User: The target is a bacterial fluoroacetyl-CoA-specific thioesterase-like domain-containing protein: MRPGLKVGLTVDMPARVERHMKPHLQGQVKHPLYATWAMVYHMETVSRMLLAPYLEAHEEAVGGGVLVKHLRPARVGAPLHVVARLVRVRGGRVYTRTEVHSRGRKLGEGSVLQVVMTRSRFAKLLKEAR

The starting antibody Fv, with heavy (HC) and light (LC) chains each numbered sequentially, is: VH: QVQLQESGPGLVKPSETLSLTCTVSGFGNRIGFMHWVRQAPGKGLEWLGVINVGGETKYNTPFTSRLTISVDTSKNQFSLKLSSVTAADTAVYYCALLEEFAFAHWGQGTLVTVSS VL: EIVLTQSPDFQSVTPKEKVTITCRASQSVQEDLHWYQQKPDQSPKLLIKHANQLDSGIPSRFSGSGSGTDFTLTINSLEAEDAATYYCQQQYGSPATFGQGTKLEIK

Predicted starting complex, target first:
């Protein structure tokens, strides 16, 4: 990893609840609300955005885990402020704390783990994943 | 307190490239999406484009062929280049930070005059 | 592109009066309409976000209302320091756009 990936590094990502970010259920969803799976997607995206500038050409990062608390609902179309803060780097493991806000209200909070490895190591894992 | 500061030459010749830098301070280790906005003398505000910390950009349609926005995250510096300038590009240029789709922080602005 | 049309373009006002400025969007922006104040030779300053949310440090004499296509900025007891140009702005659609501005002067 390139220099500069330090604890306290923060990325703010604007986003919007898109029409497809509703709960995926059998039958129709009548309430166009921000789904938890979409919140997880946003938390992983902003965390990747924080890490990506510090990956070298021979490095790959994969998701290692996500914890999420969905605190408040939001409608489709709602503006989002998605924040990741780097809280720990240990070996190839990168930990971020994440929050999602809309219109001054916190909608959720979480933690994201990303695992950095060489592309050769990643290729071995893909082969093992039959 | 977040501070944004634009810098660069105040005078640019027609057909040359306008080049500006925006430096961010007082934001700790936070960097969001940096926007560029300009204002011709006596006119309204015009959005130019945006860049994220990963280097991804979006430009307003009239500028897609002439505008380049870039970032150096190690220096908290954002750059704007506008090629093939004319007198119509004379304006005050601002960098601004967006929070929840509102421009919460603005630089002081820098006047760029396009003249022979 | 979403066009924002402000009214009036210019208003000469007396201190302590109530001032109302309108902004009309060419299509719905829900509540995602923001207001800025710009004094001569200064950068814009965020006043109100999301139609009606007063930004931190902004005097309570400023308020906003509206949703969809019709929005209003109100100054409920004009002070001399409020002489400025006011802009509405949206980023609900791309590109971000600003209204043409409303200039307030003190009589």
């Amino acid at each position: 990893m390139r220099p500069g990936l330090k604890v306290g590094l923060t990325v703010d990502m604007p986003a919007r609840v898109e029409r497809h970010m509703k709960p995926h259920l059998q039958g129709q969803v009548k309430h166009p609300l921000y789904a938890t799976w979409a919140m997880v997607y946003h938390m992983e995206t902003v965390s990747r955005m924080l890490l990506a500038p510090y990956l070298e050409a021979h490095e790959e990062a994969v998701g290692g885990g996500v914890l999420v608390k969905h605190l408040r609902p939001a409608r489709v179309g709602a503006p989002l402020h998605v924040v990741a803060r780097l809280v720990r780097v240990r070996g190839g493991r990168v930990y971020t704390r994440t929050e999602v806000h809309s219109r001054g209200r916190k909608l959720g909070e979480g933690s994201v783990l990303q695992v950095v490895m060489t592309r050769s190591r990643f290729a071995k894992l893909l082969k093992e994943a039959r | 307190q977040v501070q944004l500061q634009e810098s660069g030459p105040g005078l640019v010749k027609p057909s040359e490239t306008l080049s500006l830098t925006c430096t961010v301070s007082g934001f700790g280790n936070r960097i969001g999406f940096m926007h560029w906005v300009r204002q011709a003398p006596g006119k309204g505000l015009e959005w130019l484009g945006v860049i994220n910390v990963g280097g991804e950009t979006k430009y307003n349609t009239p500028f897609t062929s002439r505008l380049t926005i870039s970032v150096d995250t190690s220096k908290n510096q954002f750059s704007l280049k506008l090629s093939s300038v004319t007198a119509a590009d004379t304006a005050v240029y601002y960098c601004a930070l967006l929070e929840e789709f509102a421009f919460a922080h603005w630089g002081q602005g820098t006047l760029v005059t396009v003249s022979s | 592109e979403i066009v924002l049309t402000q009214s009036p373009d210019f208003q000469s006002v007396t201190p302590k009066e109530k001032v109302t400025i309108t902004c009309r969007a060419s299509q719905s922006v829900q509540e995602d309409l923001h207001w800025y104040q710009q004094k001569p030779d200064q950068s814009p300053k965020l006043l109100i976000k999301h139609a009606n949310q007063l930004d931190s440090g902004i005097p309570s004499r400023f308020s906003g209302s509206g949703s969809g296509t019709d929005f209003t900025l109100t100054i409920n007891s004009l002070e001399a320091e409020d002489a400025a140009t006011y802009y509405c702005q949206q980023q609900y659609g791309s590109p971000a756009t600003f209204g043409q501005g409303t200039k307030l002067e003190i009589k």

Advisor: Every structure and binding outcome here is predicted, and none is measured.

User: What does HC F101Q do in the first round?

Advisor: HC Phe101, in CDR-H3, rests against target Pro14, Ala15, Arg16 and Pro79. With glutamine, the design is far less likely to bind, by the model. No reliable pose emerges, but a polar amide probably cannot replace a ring lying against prolines.

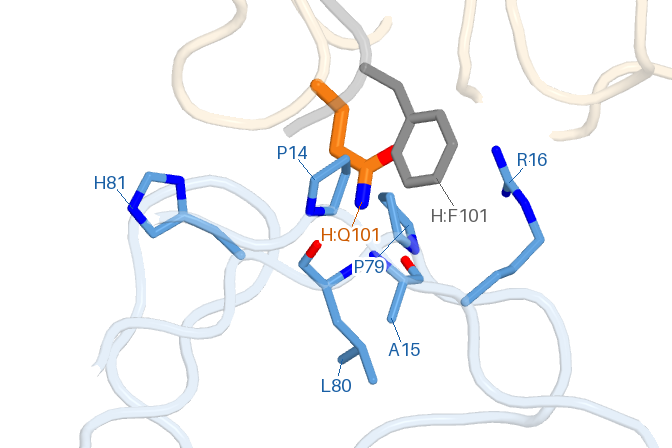
HC F101Q is overlaid on the earlier pose near target Pro14, Arg16 and Pro79, with the old side chain gray, the new one orange and target residues blue. These views use one predicted model apiece and draw its polar contacts as dashes; the text goes by what most predictions agree on, which may be fewer bonds.

User: What about HC I31V/F33E/L98F/F101M?

Advisor: In CDR-H1, Ile31 forms backbone hydrogen bonds with target Thr10 and Asp12, while Phe33 touches target Asp12, Met13, Pro14 and Met49. HC Leu98 and Phe101 also meet Pro14. The model rates this variant less likely to bind than the start. Its placement is uncertain; glutamate may repel Asp12, though no substitution is isolated.

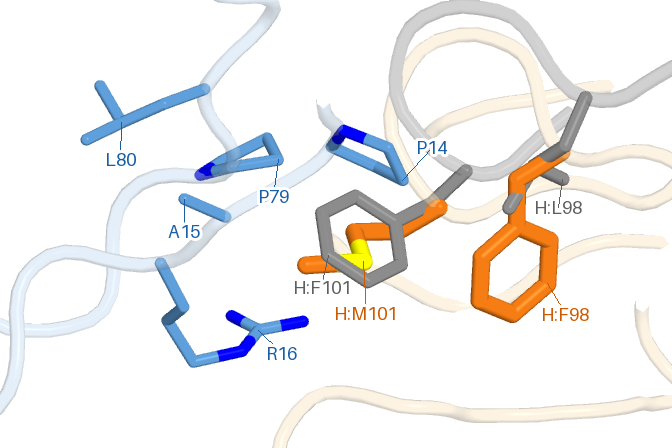
HC F101M and L98F appear with target Pro14, Ala15, Arg16 and Pro79.

User: And HC R30Y/F33V/V53M/F101Y?

Advisor: Besides both phenylalanines, this replaces HC Arg30, which makes a salt bridge with target Asp12, and CDR-H2 Val53, which touches target Val11 and Met49. Binding becomes far less likely, by the model. Without a dependable pose, I can only suspect the combined loss of charge pairing and nonpolar fit.

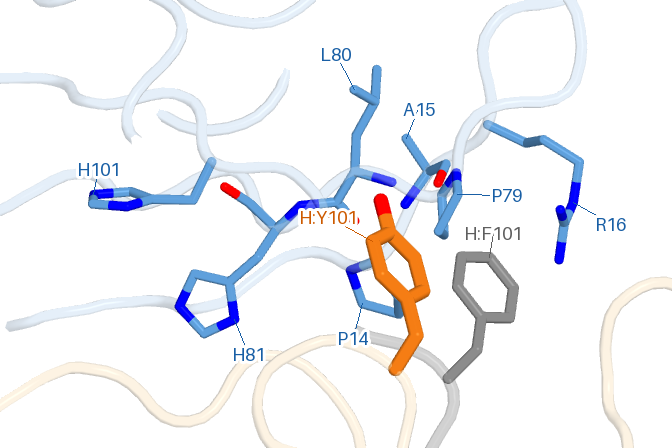
HC F101Y is overlaid on the earlier pose beside target Pro14, Arg16 and Pro79.

User: How does HC V53F fare alone?

Advisor: The valine sits against the hydrophobic target residues Val11 and Met49. Phenylalanine leaves the design less likely to bind, by the model. The new contacts are unclear, but the ring may be too bulky here.

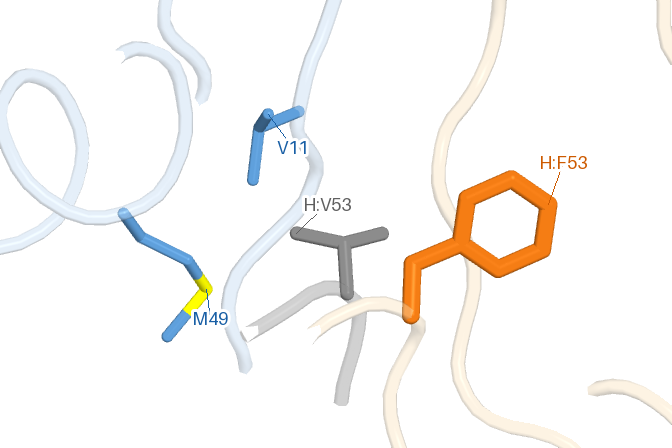
HC V53F is shown with target Val11 and Met49.

User: What happens with HC V53L/E100D plus LC V29I/G93N?

Advisor: HC Val53 meets that hydrophobic patch. HC Glu100 touches target His81, Ser102 and Arg103 and hydrogen-bonds to the backbone of Arg103 and Gly104. Neither LC residue has a steady contact. By the model, this combination is less likely to bind. The pose is unresolved; leucine might crowd the patch, or the shorter aspartate might fall short of the target backbone.

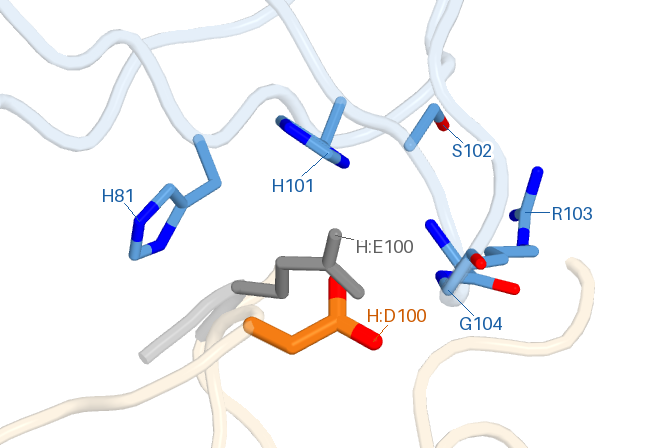
HC E100D is overlaid on the earlier pose near target His81, Ser102, Arg103 and Gly104.

User: And LC E31D?

Advisor: LC Glu31, in CDR-L1, forms a salt bridge with target Arg103. The model finds the aspartate version less likely to bind. It gives no trustworthy pose, but since the charge is unchanged, shorter reach is a plausible cause.

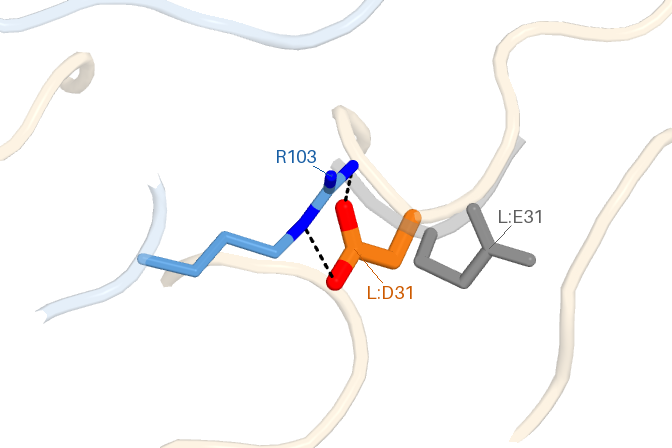
LC E31D is shown with target Arg103.

User: What of HC R30G/G32E/E100P with LC D32S?

Advisor: HC Arg30 pairs with target Asp12, which HC Gly32 grazes, and HC Glu100 holds the target's Arg103 loop. LC Asp32 bridges to target Arg16 and Arg103 and touches Pro79. This design is far less likely to bind, by the model, so the start remains the current lead. It cannot be placed reliably, perhaps because several polar anchors go at once.

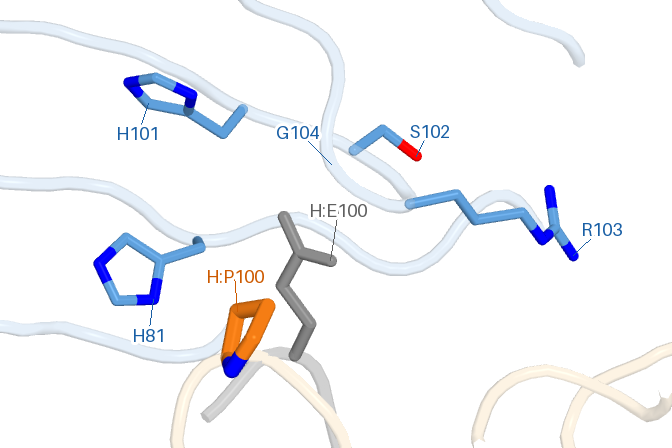
HC E100P is overlaid on the earlier pose beside target His81, Ser102, Arg103 and Gly104.

User: What does HC I31R do?

Advisor: HC Ile31 pairs backbone to backbone with target Thr10 and Asp12. Arginine makes the design far more likely to bind, by the model, and this becomes the current lead. The backbone bonds persist, Arg31 now lies against target Leu9, and HC framework residue Thr73 meets target Pro53. Arginine's long side chain may cover Leu9 while leaving its charge in water.

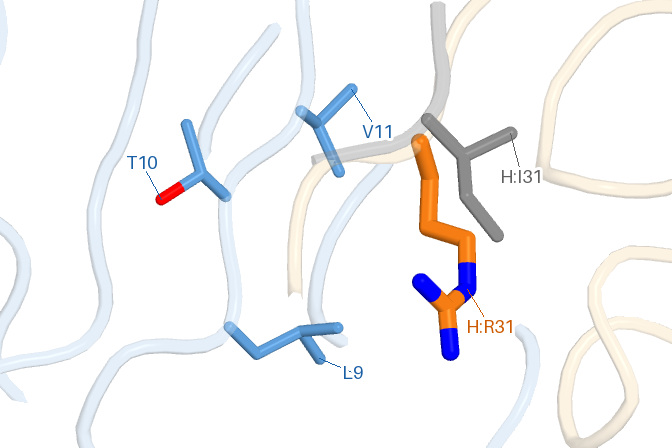
HC I31R appears with target Leu9, Thr10 and Val11.

User: And HC V53P on that lead?

Advisor: HC Val53 contacts target Val11 and Met49. The model judges the proline version more likely to bind, so it is carried forward. Proline touches the same residues, so contacts alone do not explain the gain; its compact ring may steady CDR-H2.

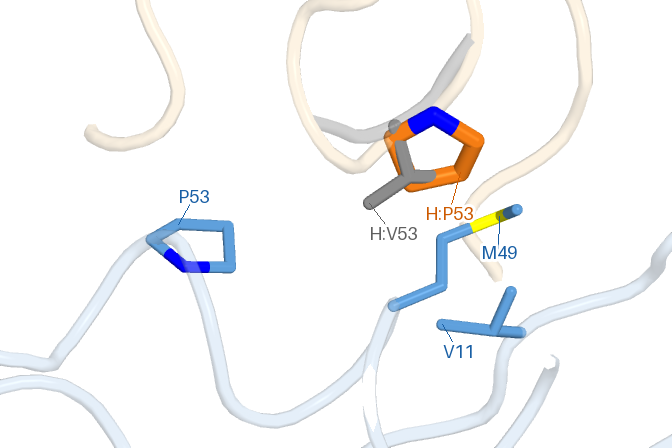
HC V53P appears with target Val11, Met49 and Pro53.

User: How about HC E99R?

Advisor: HC Glu99, in CDR-H3, has no lasting target contact. The variant is about as likely to bind, by the model, and the current lead stays. Arginine finds no partner either, which probably explains the tolerance, while HC Phe101 trades target Ala15 for Leu80.

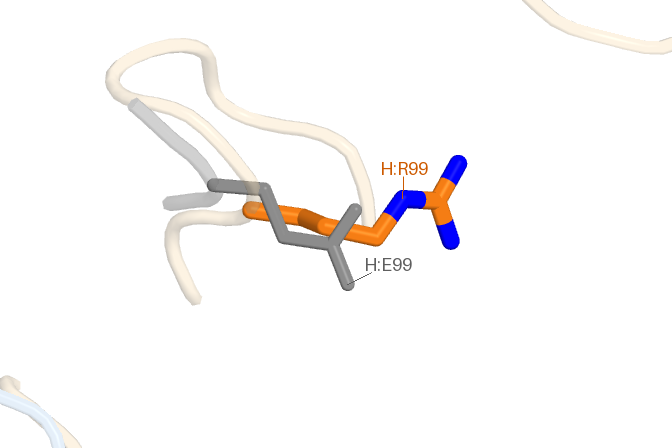
HC E99R is shown with no target residue close enough to draw.

User: What comes of HC F33R?

Advisor: In the current lead, HC Phe33 covers target Met13, Pro14 and Met49. By the model, arginine makes binding far less likely. No clear pose results; a charged group probably suits this nonpolar surface poorly.

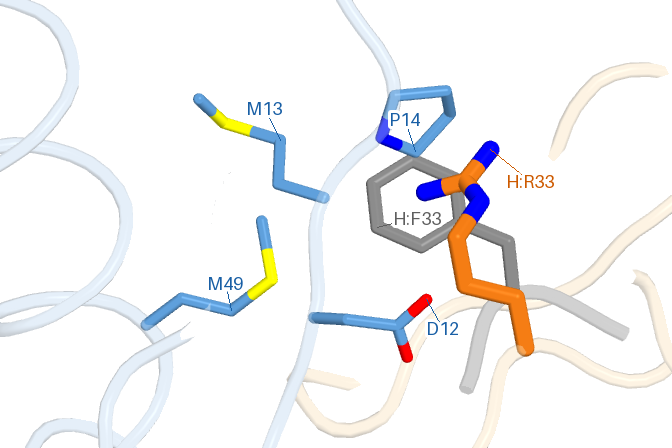
HC F33R is shown with target Asp12, Met13, Pro14 and Met49.

User: And a round with HC G32S/F33P/G54A/A102Y?

Advisor: HC Phe33 covers that same surface, HC Gly32 brushes target Asp12, HC Gly54 skims target Met49 and Pro53, and HC Ala102 has no steady partner. Together the substitutions give a design more likely to bind, by the model, and it becomes the current lead.

HC Ser32 hydrogen-bonds to Asp12, HC Pro33 keeps only Met13, and HC Ala54 rests on Met49, while HC Tyr102 stays unengaged. Elsewhere, HC Glu100 picks up target Ser102 and HC Arg31 loses target Leu9. The added contacts and a stiffer loop may outweigh the lost aromatic ring, but no single substitution can take the credit.

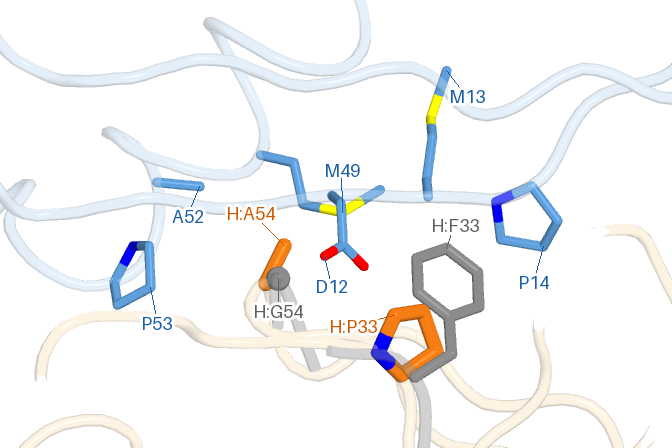
HC F33P and G54A appear with target Asp12, Met13, Pro14, Met49 and Pro53.

User: What about HC N52D?

Advisor: HC Asn52, in CDR-H2, leans on target Met49. The modelled likelihood of binding hardly changes, so asparagine stays. Aspartate keeps the contact, suggesting that shape matters more than charge here.

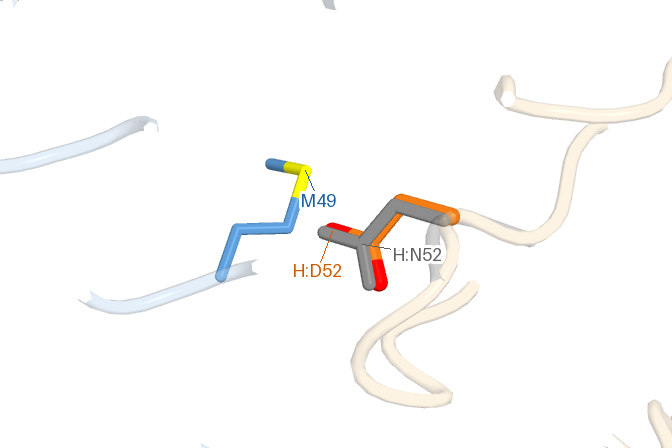
HC N52D is shown with target Met49.

User: And HC N29S/R31N/P33G with LC D32S?

Advisor: HC Asn29 touches target Gly8 and, with HC Arg31, hydrogen-bonds along that strand's backbone. HC Pro33 meets target Met13, and LC Asp32 pairs with target Arg16 and Arg103. The model makes this variant far less likely to bind.

The pose shifts. HC Ser29 and Gly33 have no steady contacts, HC Asn31 only grazes the strand, and LC Ser32 offers just a hydrogen bond to Arg16. HC Asn52 and Thr73 also lose their partners. A looser CDR-H1 and the missing salt bridges may both contribute.

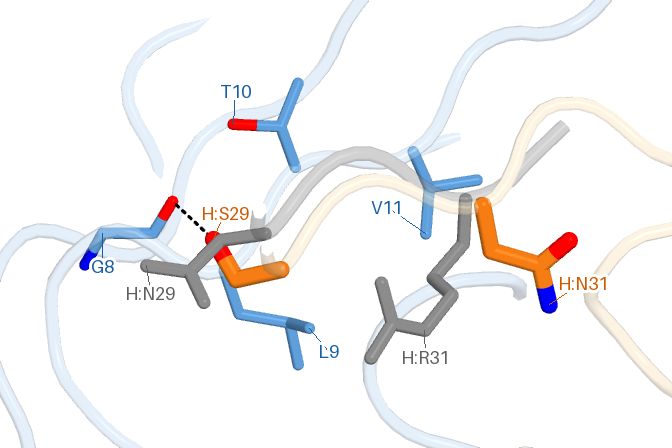
HC R31N and N29S appear with target Gly8, Leu9, Thr10 and Val11.

User: Which design is best overall?

Advisor: The lead carrying HC I31R/G32S/F33P/V53P/G54A/A102Y has a confidently predicted interface and is far more likely to bind than the start, by the model. Its sequence is: VH: QVQLQESGPGLVKPSETLSLTCTVSGFGNRRSPMHWVRQAPGKGLEWLGVINPAGETKYNTPFTSRLTISVDTSKNQFSLKLSSVTAADTAVYYCALLEEFYFAHWGQGTLVTVSS VL: EIVLTQSPDFQSVTPKEKVTITCRASQSVQEDLHWYQQKPDQSPKLLIKHANQLDSGIPSRFSGSGSGTDFTLTINSLEAEDAATYYCQQQYGSPATFGQGTKLEIK

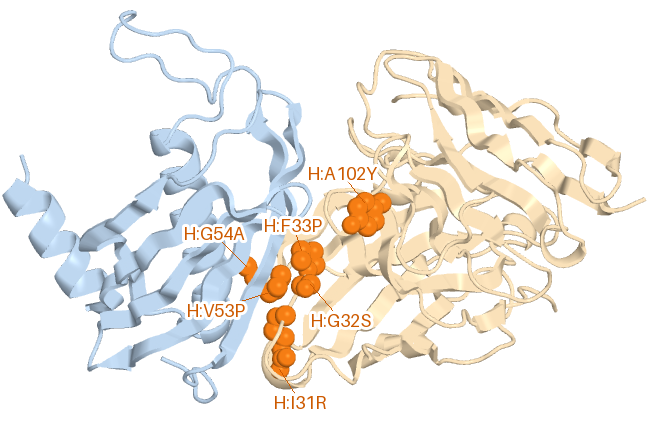
The whole final complex shows the target in pale blue, the binder in pale orange and side chains differing from the start as orange spheres.

User: What does this target want from a binder?

Advisor: The predictions favor a CDR-H1 whose backbone pairs with target Thr10 and Asp12, with arginine at HC 31, and with HC Arg30 and Ser32 engaging Asp12. Against target Val11 and Met49, they prefer a compact nonpolar residue at HC 53, proline above valine. They also favor keeping HC Phe101 against target Pro14 and Pro79, and acidic side chains near the target's arginines: HC Glu100, LC Glu31 and LC Asp32.

They argue against charge at HC 33, bulk at HC 53, glutamine at HC 101 and shortening LC Glu31. Support for HC Arg30, Ser32, Pro33 and Glu100 and for LC Asp32 is less direct, since those positions change only in combinations.